# Designing a minibinder against a bacterial YdhG-like protein

A tryptophan sits on a strand of this bacterial YdhG-like domain-containing protein, its broad indole ring next to a histidine. Together with a second tryptophan and a short helical stretch, they mark the site addressed by a helical minibinder of 67 residues. All structures and outcomes here are computed, and none has been checked by experiment.

The target: MAISAKKKTNPRRKTAKARPARKPTAADRRRAPGSASPSKRSHAPGHADILAYNAAQSASDRRICDVLAAAINGNLPGAESKIWHRHPVWFIDGNPIVGYHKLKDCVRLLFWSGRSFDEPGLPPEAGFQTAGTRYTAADQIPATDLKRWLAKSIDIQWDYKNIVKRKGRLERLR

The starting binder: RNKEKREVLIKLLKMYFLIFGDTPEAKRLIEALKNGDESALKAAFEYLKNNMDFDPEQMEDLKEIFR

In the starting model, the binder's first helix runs from the target's Lys167 past Phe128 and Trp112 to Trp84 and His85. A binder loop spanning positions 52 to 55 lies beside Trp84, and the fourth helix rests against the target's Val164. Each variant is built on the running best and compared with it. Mutations always refer to the binder.

## p.Asp53Ile

What happens when the loop's Asp53 becomes isoleucine? The mutation is predicted to impair binding. Asp53 lies against the target's Trp84, whereas Ile53 makes a backbone hydrogen bond to that residue and touches His85. The binder's Ile19 also reaches target Leu110, but Met52 loses its own backbone bond to Trp84. A branched hydrophobic residue may suit this loop less well than an acid, so Asp53 stays.

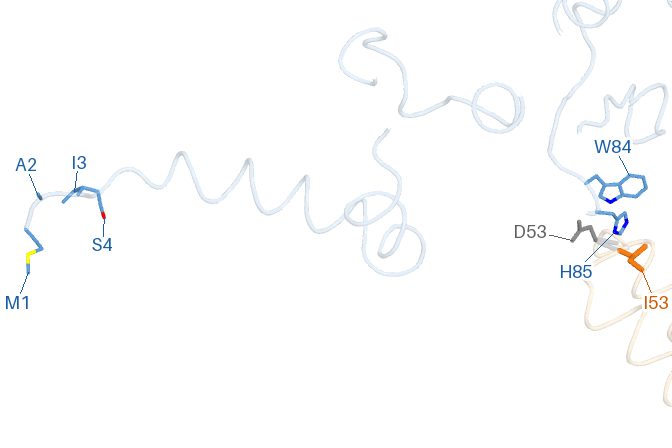
Close-up of p.Asp53Ile with target Trp84, His85 and Met1 to Ser4, showing the old side chain in gray, the new one in orange and the target's residues in blue. These views use one predicted model apiece and draw its polar contacts as dashes; the text goes by what most predictions agree on, which may be fewer bonds.

## p.Ile19Phe, p.Phe20Arg and p.Phe54Arg

How does the binder take a new ring at 19 and arginines at 20 and 54? Predicted affinity decreases, and the set is dropped. In a shifted pose, Phe19 trades the target's Trp112 and Thr130 for Ala126, Gly127 and Phe128. Phe20 nestles among target Trp84, His85, His87 and Trp112, but Arg20 keeps only His85 and approaches the like-charged Arg86. Arg54 gives up the contact with target Val164. Repulsion and lost packing are both plausible causes.

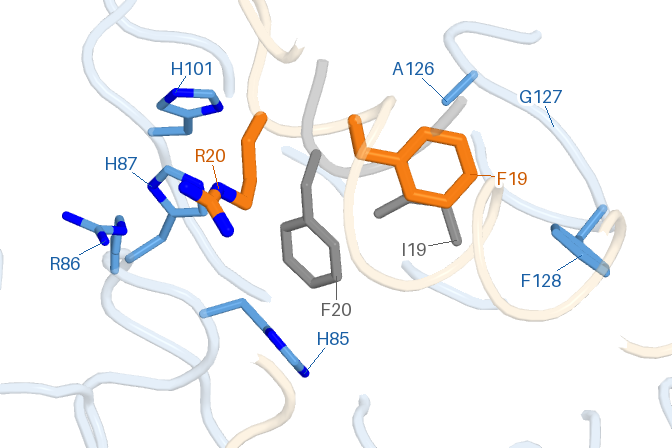
Close-up of p.Ile19Phe and p.Phe20Arg with target His85, Arg86, His87 and Ala126 to Phe128.

## p.Glu4Tyr, p.Asn51Asp and p.Asp55Ala

What comes of removing two acids and adding one elsewhere? This variant is expected to be a much weaker binder and is set aside. Tyr4 still touches target Lys167 but cannot form the salt bridge that Glu4 makes. In the third helix, Asp51 pairs with target Arg86, replacing Asn51's backbone bond to His85, while Ala55 loses a faint contact with Lys161. The binder's Met52 and Phe54 also let go of Trp84 and Val164. The new salt bridge apparently cannot offset these losses.

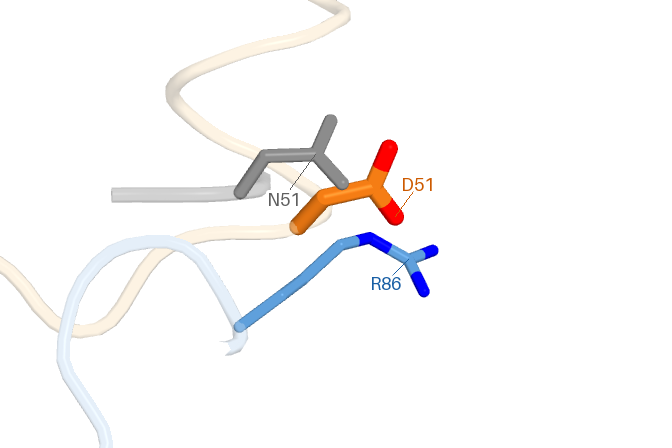
Close-up of p.Asn51Asp with target Arg86, the old binder laid onto the new pose.

## p.Tyr16His, p.Asp53Leu and p.Ile65Val

How do smaller residues at 16 and 65 fare alongside a leucine in the loop? The modelled interaction gets weaker, leaving the starting design as the running best. Tyr16, in the first helix, leans on the target's Trp84 and His85, where His16 finds no lasting contact. Val65 only grazes target Val164, which the longer isoleucine reaches well. Leu53 adds backbone bonds to Trp84 and His85, but lost packing may outweigh them.

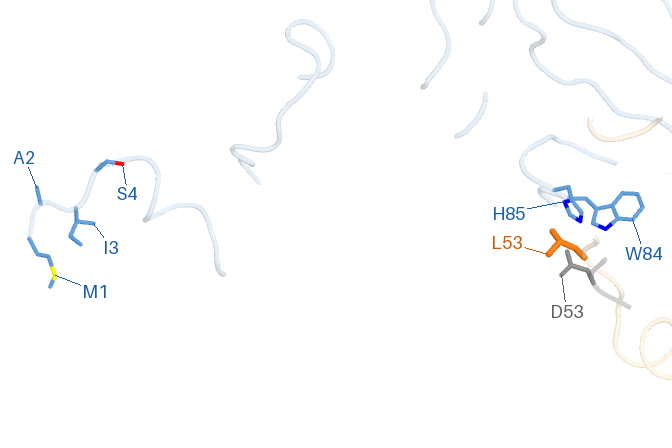
Close-up of p.Asp53Leu with target Trp84, His85 and Met1 to Ser4.

## p.Asp53Val

And a valine alone at position 53? It is predicted to be deleterious and is not kept. Val53 touches target Trp84 just as the aspartate does, yet Met52 again loses its backbone bond to that tryptophan. As with isoleucine, a hydrophobic side chain seems to alter how the loop meets the strand.

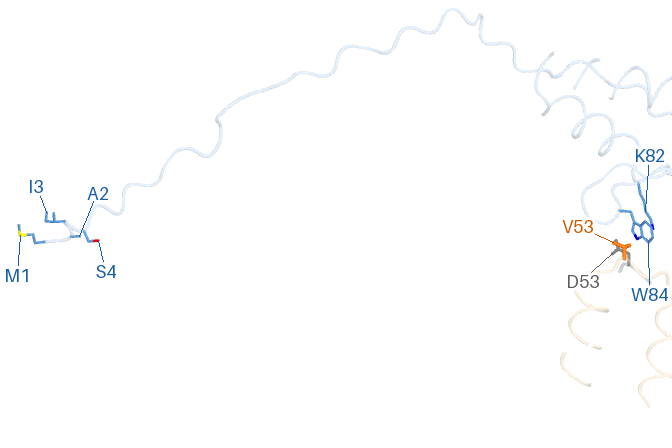
Close-up of p.Asp53Val with target Lys82, Trp84 and Met1 to Ser4.

## p.Leu18Glu, p.Pro56Asn and p.Met59Gln

What do three more polar residues bring? Together they are predicted to be neutral, so none is adopted. Leu18, in the first helix, brushes the target's Ala126 and Gly127, and Glu18 settles against Gly127. Positions 56 and 59, in the fourth helix, have no regular partner before or after. Elsewhere, Met52 gains a backbone bond to target His85 and Met15 loses Tyr160, changes that may cancel.

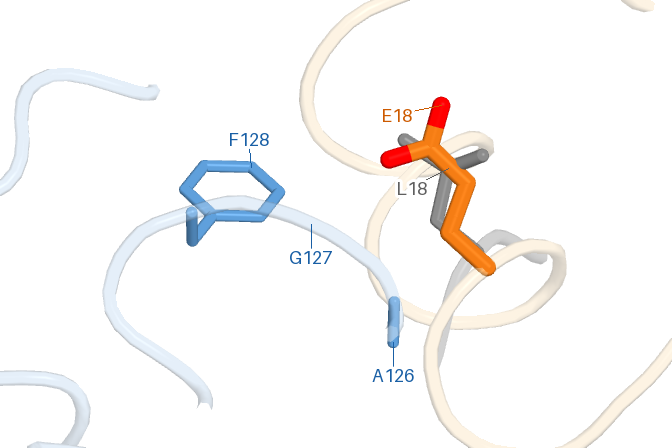
Close-up of p.Leu18Glu with target Ala126, Gly127 and Phe128.

## p.Asp61Thr

What follows when the fourth helix's Asp61 turns into threonine? Predicted affinity falls, and the aspartate is retained. Asp61 lies against target Val164 and Lys165, while Thr61 touches only the valine. Hydrogen bonds from binder Gln58 to the Lys161 backbone and from Met52 to Trp84 also disappear. An acid probably suits these lysine-rich surroundings better.

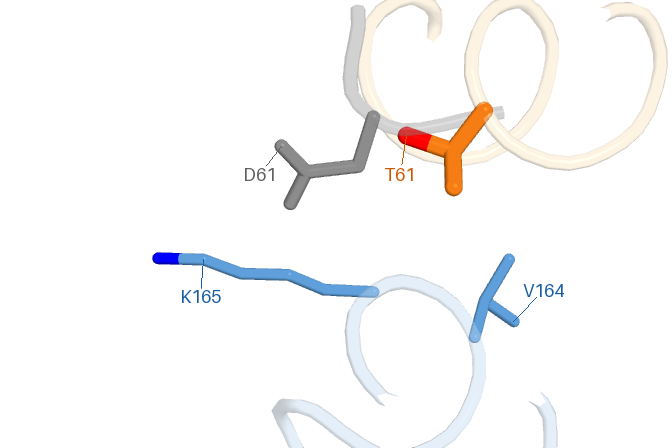
Close-up of p.Asp61Thr with target Val164 and Lys165.

## p.Phe54Tyr

What does adding a hydroxyl to the loop's Phe54 do? It is predicted to improve binding, and this variant becomes the running best. Both rings rest on the target's Val164, so the contacts do not explain the gain. Tyrosine preserves the aromatic packing, and its polar tip might be more comfortable near solvent.

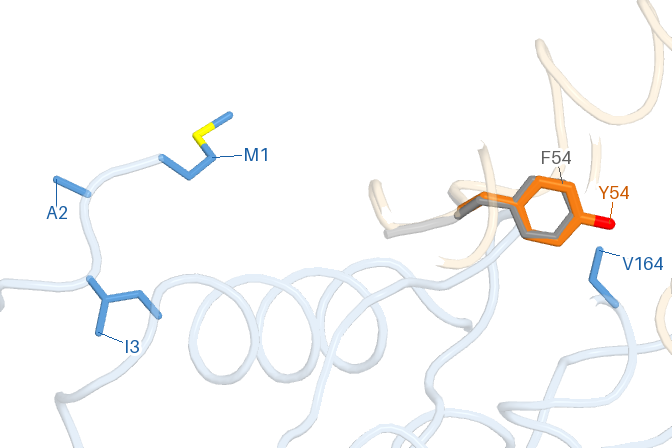
Close-up of p.Phe54Tyr with target Val164 and Met1 to Ile3.

## p.Leu18Met, p.Phe20Asn and p.Asp53Glu

How does the running best respond to methionine at 18, asparagine at 20 and a longer acid at 53? Predicted affinity increases sharply, and all three mutations are carried forward.

Where Leu18 touches only the target's Gly127, the longer, flexible Met18 extends across Trp112, Ala126, Gly127, Phe128 and Thr130. Asn20 gives up the phenylalanine's packing on Trp84 and Trp112 but hydrogen-bonds to His85. The binder's Ile19 now covers Trp84 and His85, leaving Arg108 and Thr130.

In the loop, Asp53 forms a salt bridge with target Lys82 in the Tyr54 design. Glu53 instead lies on Trp84 and His85, bonding to the former through its own backbone and to the latter's backbone through its side chain. A backbone bond to His85 also passes from binder Asn51 to Met52. Broader packing and well-placed polar groups probably work together, though no single mutation can be credited.

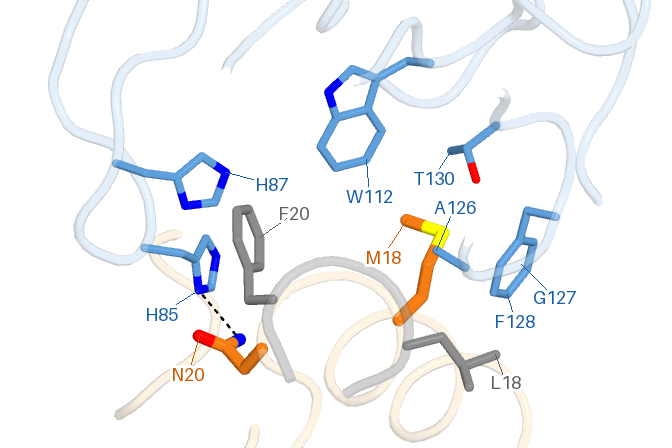
Close-up of p.Leu18Met and p.Phe20Asn with target His85, His87, Trp112, Ala126 to Phe128 and Thr130.

## p.Glu53Leu

Can leucine stand in for the new glutamate? The modelled interaction gets much weaker, so Glu53 remains. Leu53 keeps none of the glutamate's contacts with target Trp84 and His85, and the pose moves. The binder's Asn20 loses its hydrogen bond to His85, Met18 leaves Trp112 and Lys14 leaves Phe128, although Tyr54 picks up Lys82 and Trp84. Leucine has no side-chain group to accept a hydrogen bond, which suggests that the carboxylate helps anchor the whole arrangement.

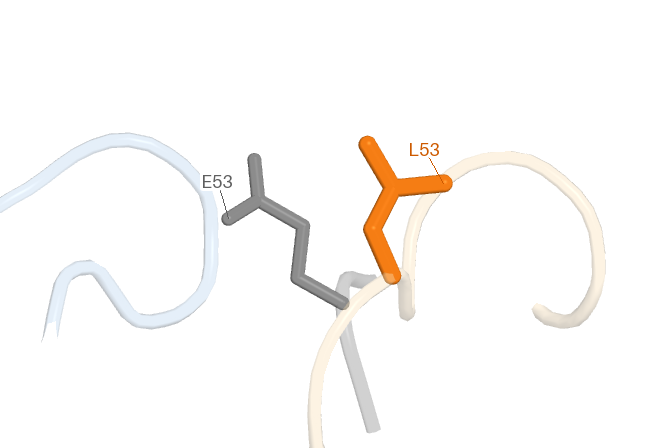
Close-up of p.Glu53Leu with the old binder laid onto the new pose and no target residue near enough to draw.

## p.Thr23Asn

Does it matter if Thr23, in the loop after the first helix, becomes asparagine? Predicted affinity is essentially unchanged, and threonine stays. Neither small polar residue holds a contact with the target, which probably explains the indifference.

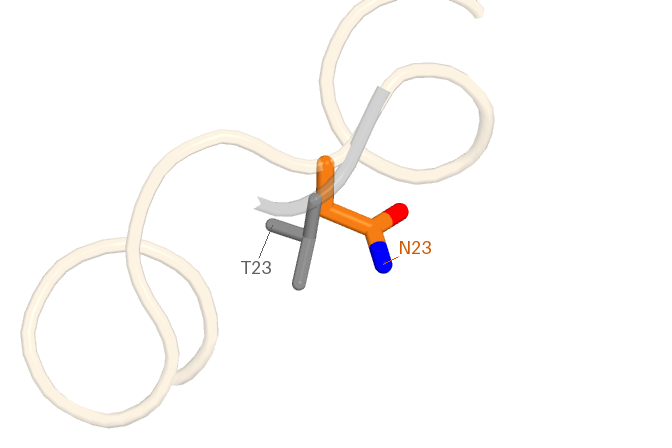
Close-up of p.Thr23Asn, with no target residue near enough to draw.

## p.Met15Ile

What about a branched side chain in place of Met15 in the first helix? The mutation is predicted to be neutral and is not taken up. Isoleucine meets the same target residues as methionine: Phe128, Tyr160 and Ile163. This hydrophobic patch seems to accept either shape.

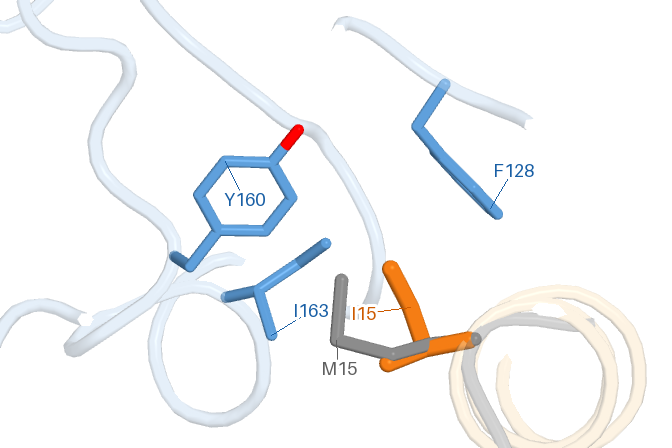
Close-up of p.Met15Ile with target Phe128, Tyr160 and Ile163, the old binder laid onto the new pose.

## p.Asn50Asp

How does a negative charge at position 50, in the third helix, play out? The variant is expected to bind about as well as the running best, which stands. Neither Asn50 nor Asp50 engages the target consistently, so the charge has no evident partner.

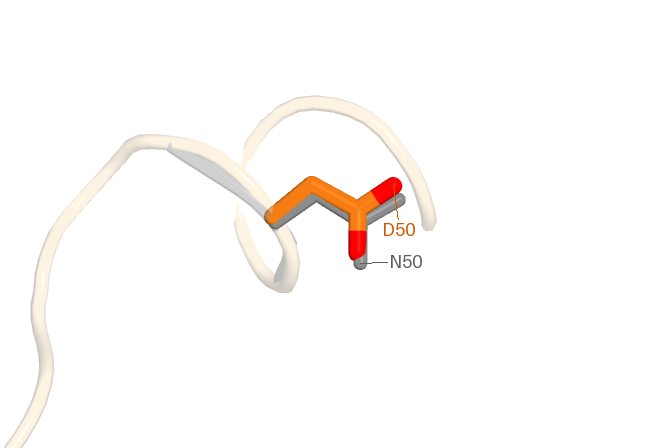
Close-up of p.Asn50Asp with the old binder laid onto the new pose and no target residue near enough to draw.

## p.Leu62Tyr

What does an aromatic ring do at Leu62 in the fourth helix? The modelled interaction holds level, and leucine is kept. Both side chains touch target Val164, so the extra bulk finds no new partner. In the binder's loop, a backbone bond to His85 simply moves from Met52 to Glu53.

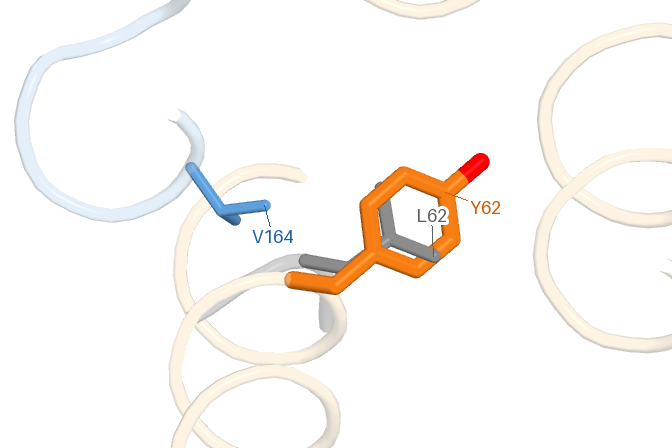
Close-up of p.Leu62Tyr with target Val164.

## p.Lys14Glu

What if the charge of Lys14, in the first helix, is reversed? The swap is predicted to be neutral, and the running best is unchanged. Lysine and glutamate both lie against target Phe128, suggesting that the contact relies on their hydrocarbon stems more than their charged tips. The binder's Leu62 slips off Val164 with no evident net cost.

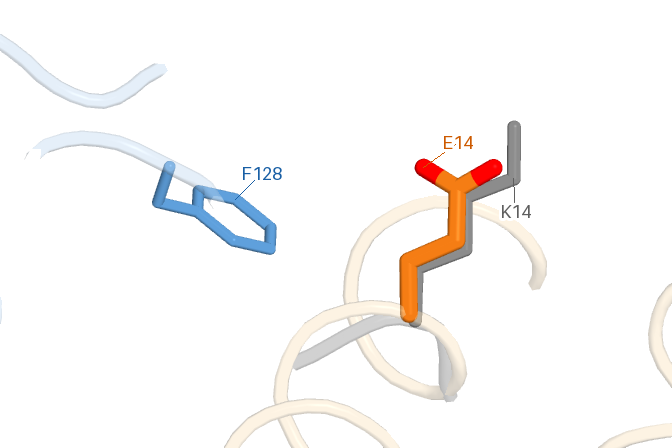
Close-up of p.Lys14Glu with target Phe128.

## p.Ile19Leu

How does leucine compare with its isomer at position 19? Predicted affinity stays about the same, so Ile19 is retained. Either residue fits against the target's Trp84, His85 and Trp112, although the neighbouring Met18 loses Trp112 with leucine present. Aliphatic bulk appears to matter more here than exact branching.

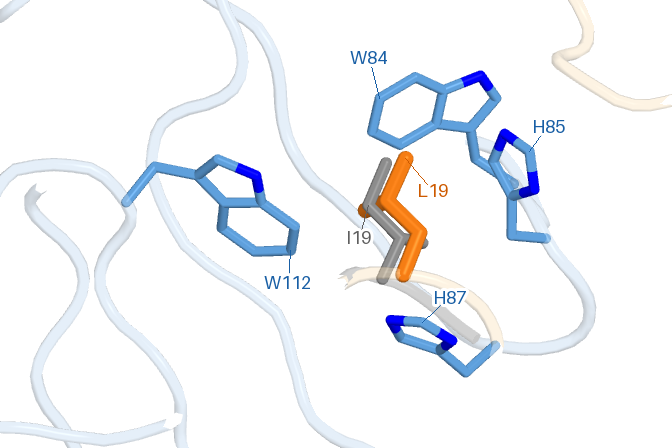
Close-up of p.Ile19Leu with target Trp84, His85, His87 and Trp112.

## The final design

The best design overall combines p.Leu18Met, p.Phe20Asn, p.Asp53Glu and p.Phe54Tyr. It is expected to be a much stronger binder than the starting design, and its interface is modelled with confidence.

Its sequence: RNKEKREVLIKLLKMYFMINGDTPEAKRLIEALKNGDESALKAAFEYLKNNMEYDPEQMEDLKEIFR

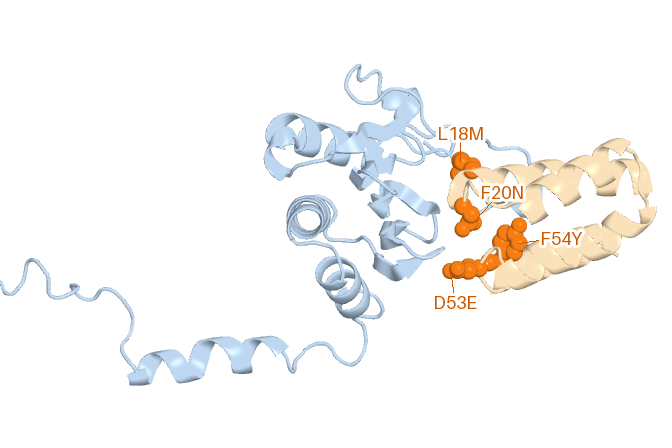
The whole final complex, with the target in pale blue, the binder in pale orange and the side chains that differ from the start as orange spheres.

## What this target wants from a binder

The predictions favor hydrophobic side chains along the binder's first helix. Methionine or isoleucine at 15 covers the target's Phe128, Tyr160 and Ile163, and isoleucine or leucine at 19 covers Trp84, His85 and Trp112. Met18, spanning Trp112 and the loop around Phe128, is favored together with Asn20 and Glu53, which supply hydrogen bonds to His85. The clearest preference is for an acid at 53, since every variant with a hydrophobic residue there is predicted to bind more weakly.

Around the target's Val164, the models favor tyrosine over phenylalanine at binder position 54, with Leu12, Leu62 and Ile65 also packing there. Asp61 is preferred to threonine beside target Lys165, and the binder's Asp55, Glu57 and Gln58 give Lys161 polar partners.

Besides hydrophobic residues at 53, the predictions counsel against arginine at 20 or 54, shrinking Tyr16 or Ile65, and removing the acids at 4 and 55, though these were tried only in combinations. Binder positions 14, 23, 50 and 62 tolerate the substitutions tried, with no predicted gain.